# Substitutions in a minibinder against mouse interleukin-6

Target, mouse interleukin-6 (IL-6): FPTSQVRRGDFTEDTTPNRPVYTTSQVGGLITHVLWEIVEMRKELCNGNSDCMNNDDALAENNLKLPEIQRNDGCYQTGYNQEICLLKISSGLLEYHSYLEYMKNNLKDNKKDKARVLQRDTETLIHIFNQEVKDLHKIVLPTPISNALLTDKLESQKEWLRTKTIQFILKSLEEFLKVTLRSTRQT

Starting binder: MSKAEKEVRAEMKKILKNSKTPDEFDEAFGLLLFRKDDEAGDDDDELFNMMMRVYLEYRIKFVKIMKALAQ

Co-folded model of the target and the binder:
Amino acid sequence: FPTSQVRRGDFTEDTTPNRPVYTTSQVGGLITHVLWEIVEMRKELCNGNSDCMNNDDALAENNLKLPEIQRNDGCYQTGYNQEICLLKISSGLLEYHSYLEYMKNNLKDNKKDKARVLQRDTETLIHIFNQEVKDLHKIVLPTPISNALLTDKLESQKEWLRTKTIQFILKSLEEFLKVTLRSTRQT
Amino acid sequence: MSKAEKEVRAEMKKILKNSKTPDEFDEAFGLLLFRKDDEAGDDDDELFNMMMRVYLEYRIKFVKIMKALAQ
Repeated sequence: FPTSQVRRGDFTEDTTPNRPVYTTSQVGGLITHVLWEIVEMRKELCNGNSDCMNNDDALAENNLKLPEIQRNDGCYQTGYNQEICLLKISSGLLEYHSYLEYMKNNLKDNKKDKARVLQRDTETLIHIFNQEVKDLHKIVLPTPISNALLTDKLESQKEWLRTKTIQFILKSLEEFLKVTLRSTRQT
Repeated sequence: MSKAEKEVRAEMKKILKNSKTPDEFDEAFGLLLFRKDDEAGDDDDELFNMMMRVYLEYRIKFVKIMKALAQ
């Protein structure tokens, strides 16, 4: 395994077979549940202000390069490629896991609690999808350098901008998981 | 409201009535979504986005029901 802070084995301990076997419908239900959790956390961050949740113009200016599933990543019915799609899903979720670790450690009160729950359920998804990947070494892992860059970026921001950046990250994860959900029916 | 949305809302009413746990509710929605995607194909983003919007609306109703039952 790579020597990064987040290793493939951190989520798929191969010698510990206590993981539940999920059906396609159960995976779909879990992803749907995580989407609900993201929406609730985004509402909490916006204090219920619907304009805040729909303000994409401010979010576009953060210059974060977040995981996206493109139409040619093999996750859509047209051009479906399970191996490429699974690698994209697993790699993207691992990067989002690093963002959620930051949120869990740096948000307060109800926001911290929601981040903790969201990260836990995302870990379950990572375990599920990593088990389906044939070439685990092809999964792109967050590195100590990339994690440090994220932390430096967020810590350099004033609190109001940091909250907007976290909102943008959560919206991006929401969109990522919508595509993930649709691709699940093809497995 | 479109015919497609009316049909999805009718199915969500059944799911709301029949689901006993959040896991059952979410799994039932996932199955409905998969069936609709199979019928329409992946390229119908409008159908998918409508279904996600309806899901979120009915999930709020379901949470309220679960809170009432938990005493």

All structures here are computer models, and every effect on binding is predicted from them rather than measured.

## 1. Positions 26, 27 and 60

The binder takes serine in place of Asp26, tyrosine in place of Glu27 and serine in place of Ile60. It scores below the start, which remains the working design. Ser26 still touches the target's Gly29 but no longer reaches Thr32 or His33, and Tyr27 lies against the target's Ser25 and Gln26 without glutamate's hydrogen bond. Ser60 still meets the target's Trp36. The missing hydrogen bonds to IL-6's His33 and Ser25 may explain the decline.

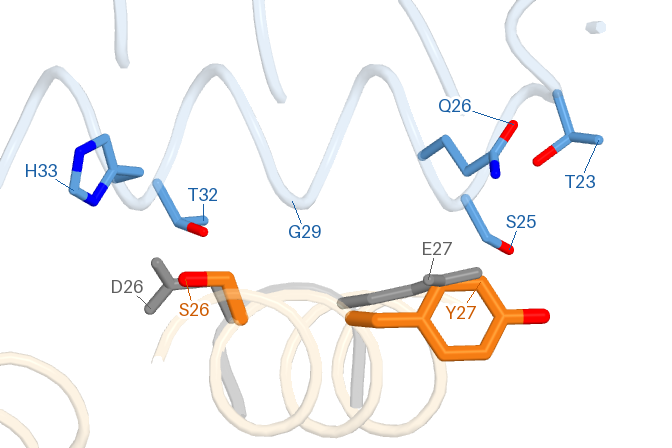
Tyrosine in place of Glu27 and serine in place of Asp26, with old side chains gray, new ones orange and target residues, including Ser25 and His33, blue. Dashes in these pictures mark polar contacts in a single prediction; the text counts only contacts that most of the models share.

## 2. Position 34

Alanine in place of the binder's Phe34 is predicted to weaken binding greatly and is not kept. From helix 2, the phenyl ring rests against the target's Gly28, Leu181, Thr184 and Arg185, whereas alanine reaches only Arg185. A methyl group probably leaves too much of this surface uncovered.

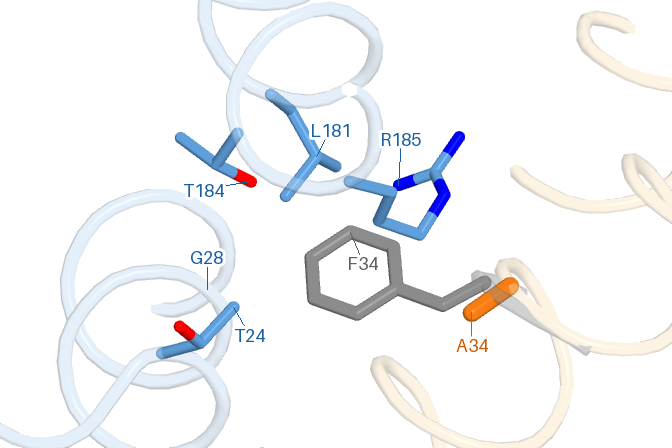
Alanine in place of Phe34, near target Gly28, Leu181, Thr184 and Arg185.

## 3. Positions 42, 48 and 59

With tyrosine in place of Asp42, glutamine in place of Phe48 and leucine in place of Arg59, the binder scores far below the working design. The old residues engage the target's Gln77, Arg182, Arg185 and Trp36, among others. The binder now docks differently, with Tyr42 and Gln48 by the target's Arg8 and Leu59 against its Asn130. Removing a salt bridge, hydrogen bonds and aromatic packing together may undermine the original arrangement.

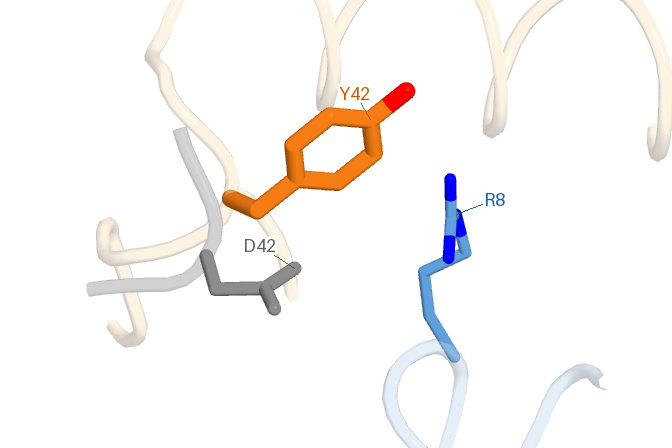
Tyrosine in place of Asp42 beside target Arg8, with the old binder overlaid on the new pose.

## 4. Positions 37, 42 and 48

This design has glutamate in place of Asp37, glycine in place of Asp42 and methionine in place of Phe48. The predicted effect is positive, and it becomes the working design. Glu37 preserves the salt bridges to the target's Arg182 and Arg185, while Met48 lies along the target's Lys178 and Arg182 as the ring did. Gly42 gives up most of aspartate's contacts, but neighboring Asp43 takes over those with the target's Tyr76 and Gln77 backbone, releasing the target's Arg71. Glycine's flexibility may help the loop settle, though no substitution can be credited individually.

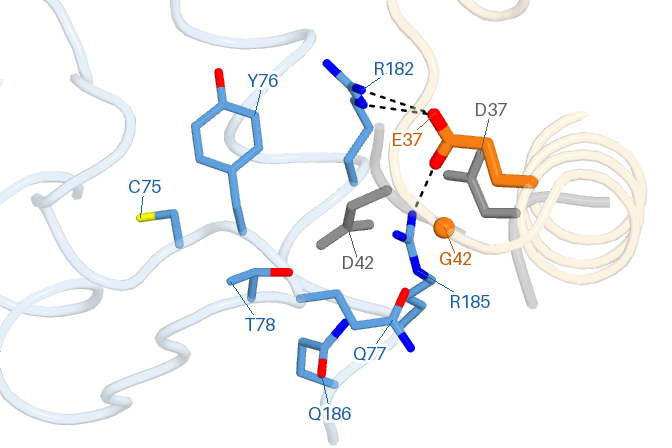
Glycine in place of Asp42 and glutamate in place of Asp37, near target Tyr76, Gln77, Arg182 and Arg185.

## 5. Positions 34, 43 and 48

The binder receives tyrosine in place of Phe34, methionine in place of Asp43 and glutamine in place of Met48. The combination is predicted to be strongly deleterious and is dropped. Modelling finds no reliable placement, so the new contacts are unknown. Plausible costs include added polarity at two packing positions and the loss of Asp43's salt bridges to the target's Arg182 and Arg185.

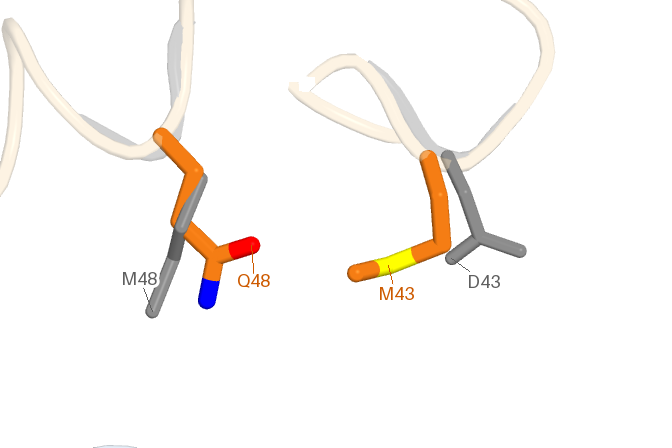
Methionine in place of Asp43 and glutamine in place of Met48, with the old binder overlaid on the new pose.

## 6. Position 56

Phenylalanine in place of Leu56, on the binder's helix 3, is predicted to stabilize the complex and joins the working design. The ring retains leucine's contacts with the target's Trp36 and Val39 and extends to Leu35. The binder's Val63 also comes against Trp36. The larger side chain appears to cover this hydrophobic patch more fully.

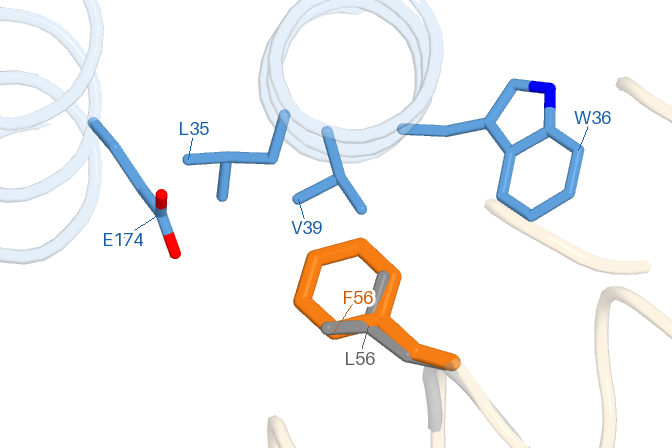
Phenylalanine in place of Leu56, near target Leu35, Trp36 and Val39.

## 7. Positions 43, 48 and 56

Here the binder carries tryptophan in place of both Asp43 and Met48, and leucine in place of Phe56. It scores far below the working design. Its position on IL-6 is too uncertain for contacts to explain the result. Besides undoing the previous gain, it removes an acid beside the target's arginines and adds bulky rings that may not fit.

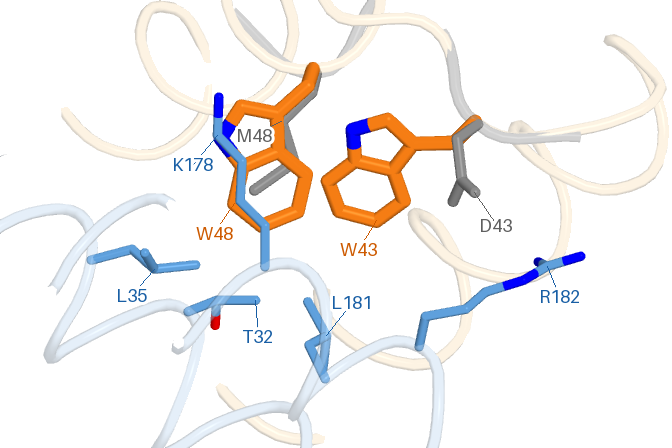
Tryptophan in place of Asp43 and Met48, with target Lys178, Leu181 and Arg182 and the old binder overlaid on the new pose.

## 8. Positions 41, 43 and 49

Serine in place of the binder's Gly41, tyrosine in place of Asp43 and glutamine in place of Asn49 are together predicted to destabilize the complex severely. None is kept, and the model yields no dependable binding arrangement. In the working design Gly41 and Asn49 only graze IL-6, so losing Asp43's hydrogen bond and salt bridges is a likely cause, although the loop may also need glycine's flexibility.

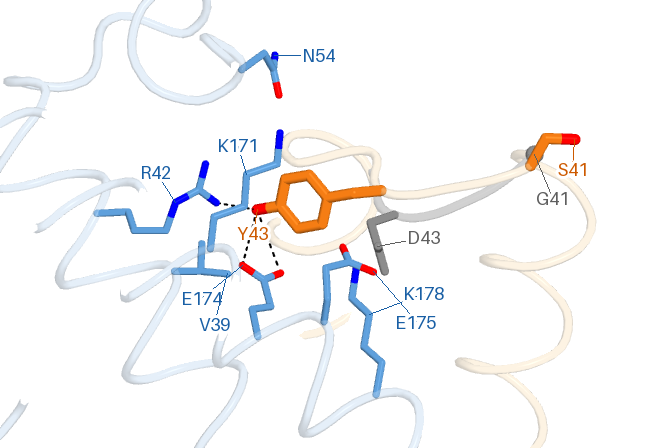
Tyrosine in place of Asp43 and serine in place of Gly41, with target Arg42, Glu174 and Lys178 and the old binder overlaid on the new pose.

## 9. Position 48

Phenylalanine in place of the binder's Met48 has a negative predicted effect, so methionine stays. Both side chains rest on the target's Lys178 and Arg182. With the ring present, however, the binder's Met52 loses the target's Leu35 and Lys178, and Asp43 loses its salt bridge to Arg182. Flexible methionine may accommodate these neighbors better.

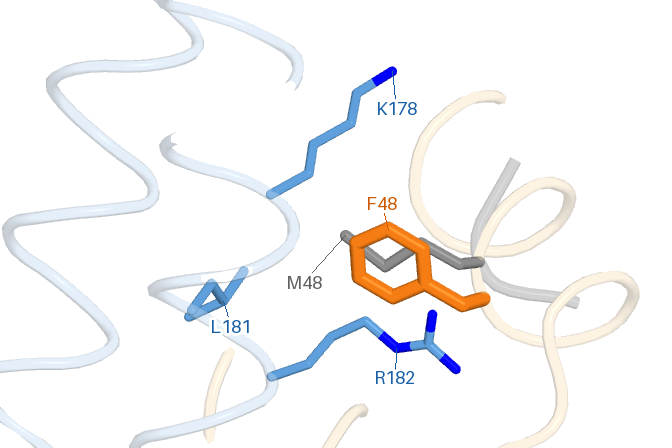
Phenylalanine in place of Met48, near target Lys178, Leu181 and Arg182.

## 10. Positions 22, 30 and 48

This design combines asparagine in place of Pro22, alanine in place of Gly30 and phenylalanine in place of Met48. It is predicted to strengthen binding, and all three enter the working design. Gly30 only brushes the target's Thr32, whereas Ala30 sits against the target's Gly28, as the binder's Phe34 now does. Position 22 makes no lasting contact either way.

Phe48 brings the same contact losses as in design 9, so the gain probably comes from one or both of the other substitutions. Alanine favors a helix more than glycine does, and its methyl group can fill the space over a target glycine.

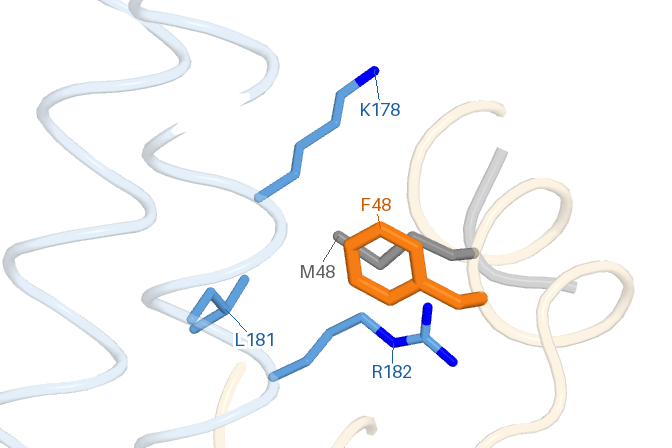
Phenylalanine in place of Met48, alongside target Lys178, Leu181 and Arg182.

## 11. Positions 30, 31 and 41

The binder takes asparagine in place of Ala30, tyrosine in place of Leu31 and histidine in place of Gly41. The set is predicted to be deleterious and is discarded. Asn30 still meets the target's Gly28, but Tyr31 loses leucine's contact with the target's Ser25, and the binder's Glu27 lets go of that serine too. His41 only skims IL-6. New backbone hydrogen bonds from the binder's Gly42 to the target's Arg182 and Arg185 apparently fail to offset the losses along helix 2.

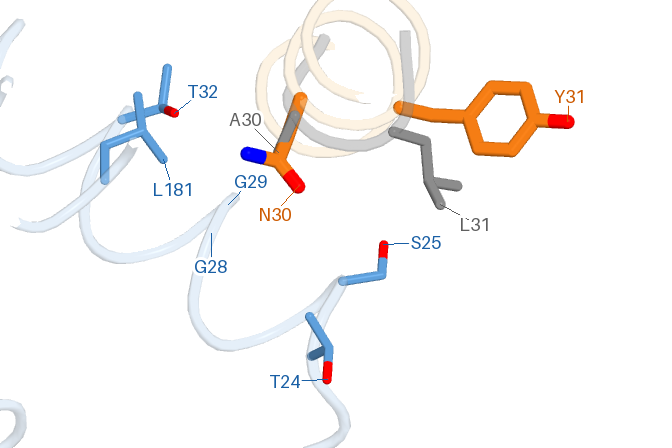
Asparagine in place of Ala30 and tyrosine in place of Leu31, near target Ser25 and Gly28.

## 12. Positions 37, 43 and 55

With aspartate in place of Glu37, glutamine in place of Asp43 and threonine in place of Tyr55, the binder scores below the working design. Asp37 maintains the salt bridges, but Gln43 loses contact with the target's Tyr76 and Gln77, and short Thr55 no longer reaches the target's Thr32. The binder's Asp26 also loses its hydrogen bond to the target's His33. The cost may be spread across these sites.

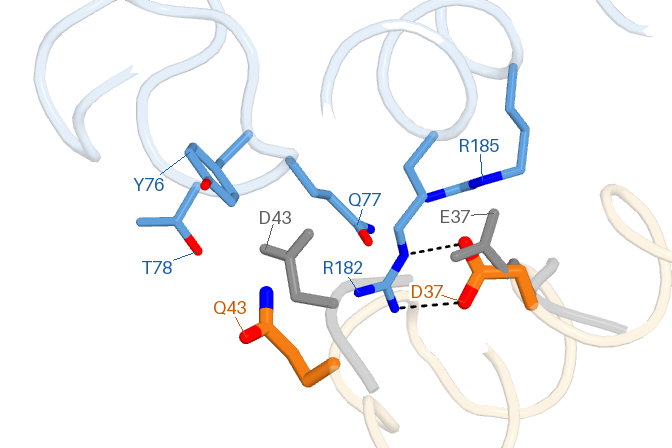
Glutamine in place of Asp43 and aspartate in place of Glu37, near target Tyr76, Gln77, Arg182 and Arg185.

## 13. Position 48

Tyrosine in place of the binder's Phe48 is predicted to be neutral, and phenylalanine stays. Tyrosine preserves the packing against the target's Lys178 and Arg182 and adds a hydrogen bond to the Lys178 backbone. That bond may merely repay the cost of taking the hydroxyl out of water.

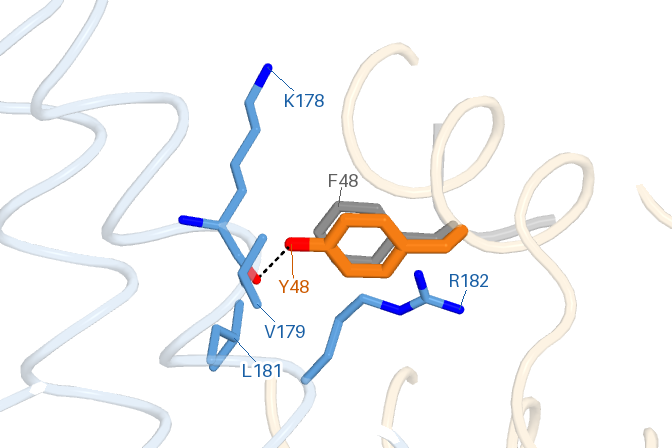
Tyrosine in place of Phe48, near target Lys178 and Arg182.

## 14. Positions 26, 56 and 59

The binder receives histidine in place of Asp26, leucine in place of Phe56 and valine in place of Arg59. It scores about level with the working design, which is retained. His26 covers the same target residues without the hydrogen bond to IL-6's His33. Leu56 loses the target's Leu35 and Val39 but, like Val59, still touches Trp36. Since design 6 favors Phe56, something probably compensates, perhaps the new contact of the binder's Phe48 with target Leu181 or the hydrogen bond from its Tyr55 to the target's Thr32 backbone.

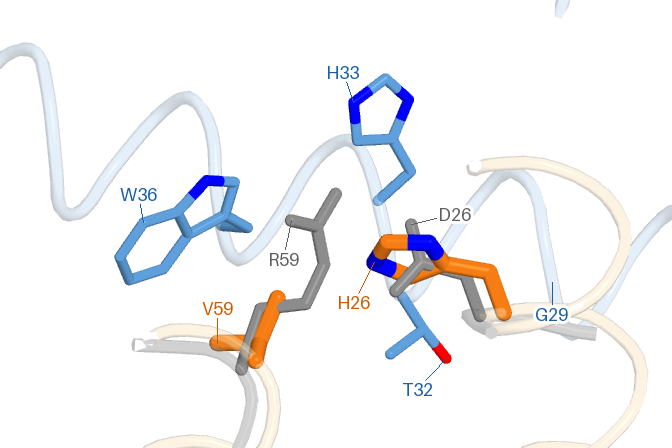
Histidine in place of Asp26 and valine in place of Arg59, near target Thr32, His33 and Trp36.

## Final design and interface preferences

Design 10 is the best overall and scores far above the start, differing from it by Asn22, Ala30, Glu37, Gly42 and Phe56.

Final binder: MSKAEKEVRAEMKKILKNSKTNDEFDEAFALLLFRKEDEAGGDDDELFNMMMRVYFEYRIKFVKIMKALAQ

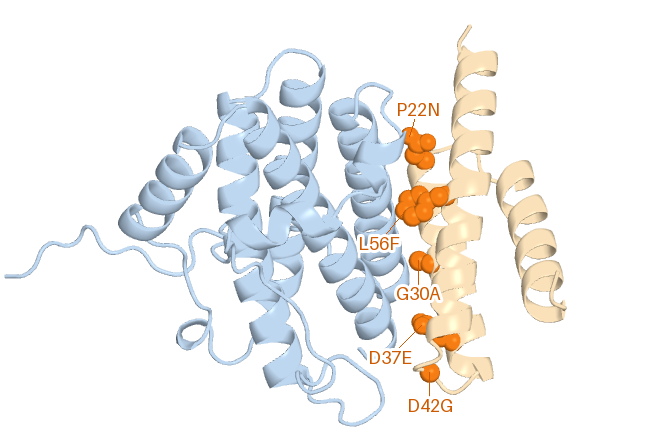
The final complex, with IL-6 pale blue, the binder pale orange and side chains that differ from the start as orange spheres.

The predictions favor nonpolar side chains sized to the target's surface. The clearest evidence supports the binder's Phe34 against IL-6's Leu181, Thr184 and Arg185, and Phe56 against IL-6's Leu35, Trp36 and Val39. A small Ala30 over the target's Gly28 also appears useful. Binder position 48 suits a side chain that can lie along the target's Lys178 and Arg182: methionine scores above phenylalanine in a direct comparison, and tyrosine matches phenylalanine in the final design.

The models also favor acids at binder positions 37, 38 and 45, facing the target's Arg71, Arg182 and Arg185, and a flexible loop that presents Asp43 to the target's Gln77 backbone. They argue against shrinking Phe34 or giving up helix 2's contacts with the target's Ser25. Replacing Asp43 also looks risky: every design that does so scores lower, although none changes it alone.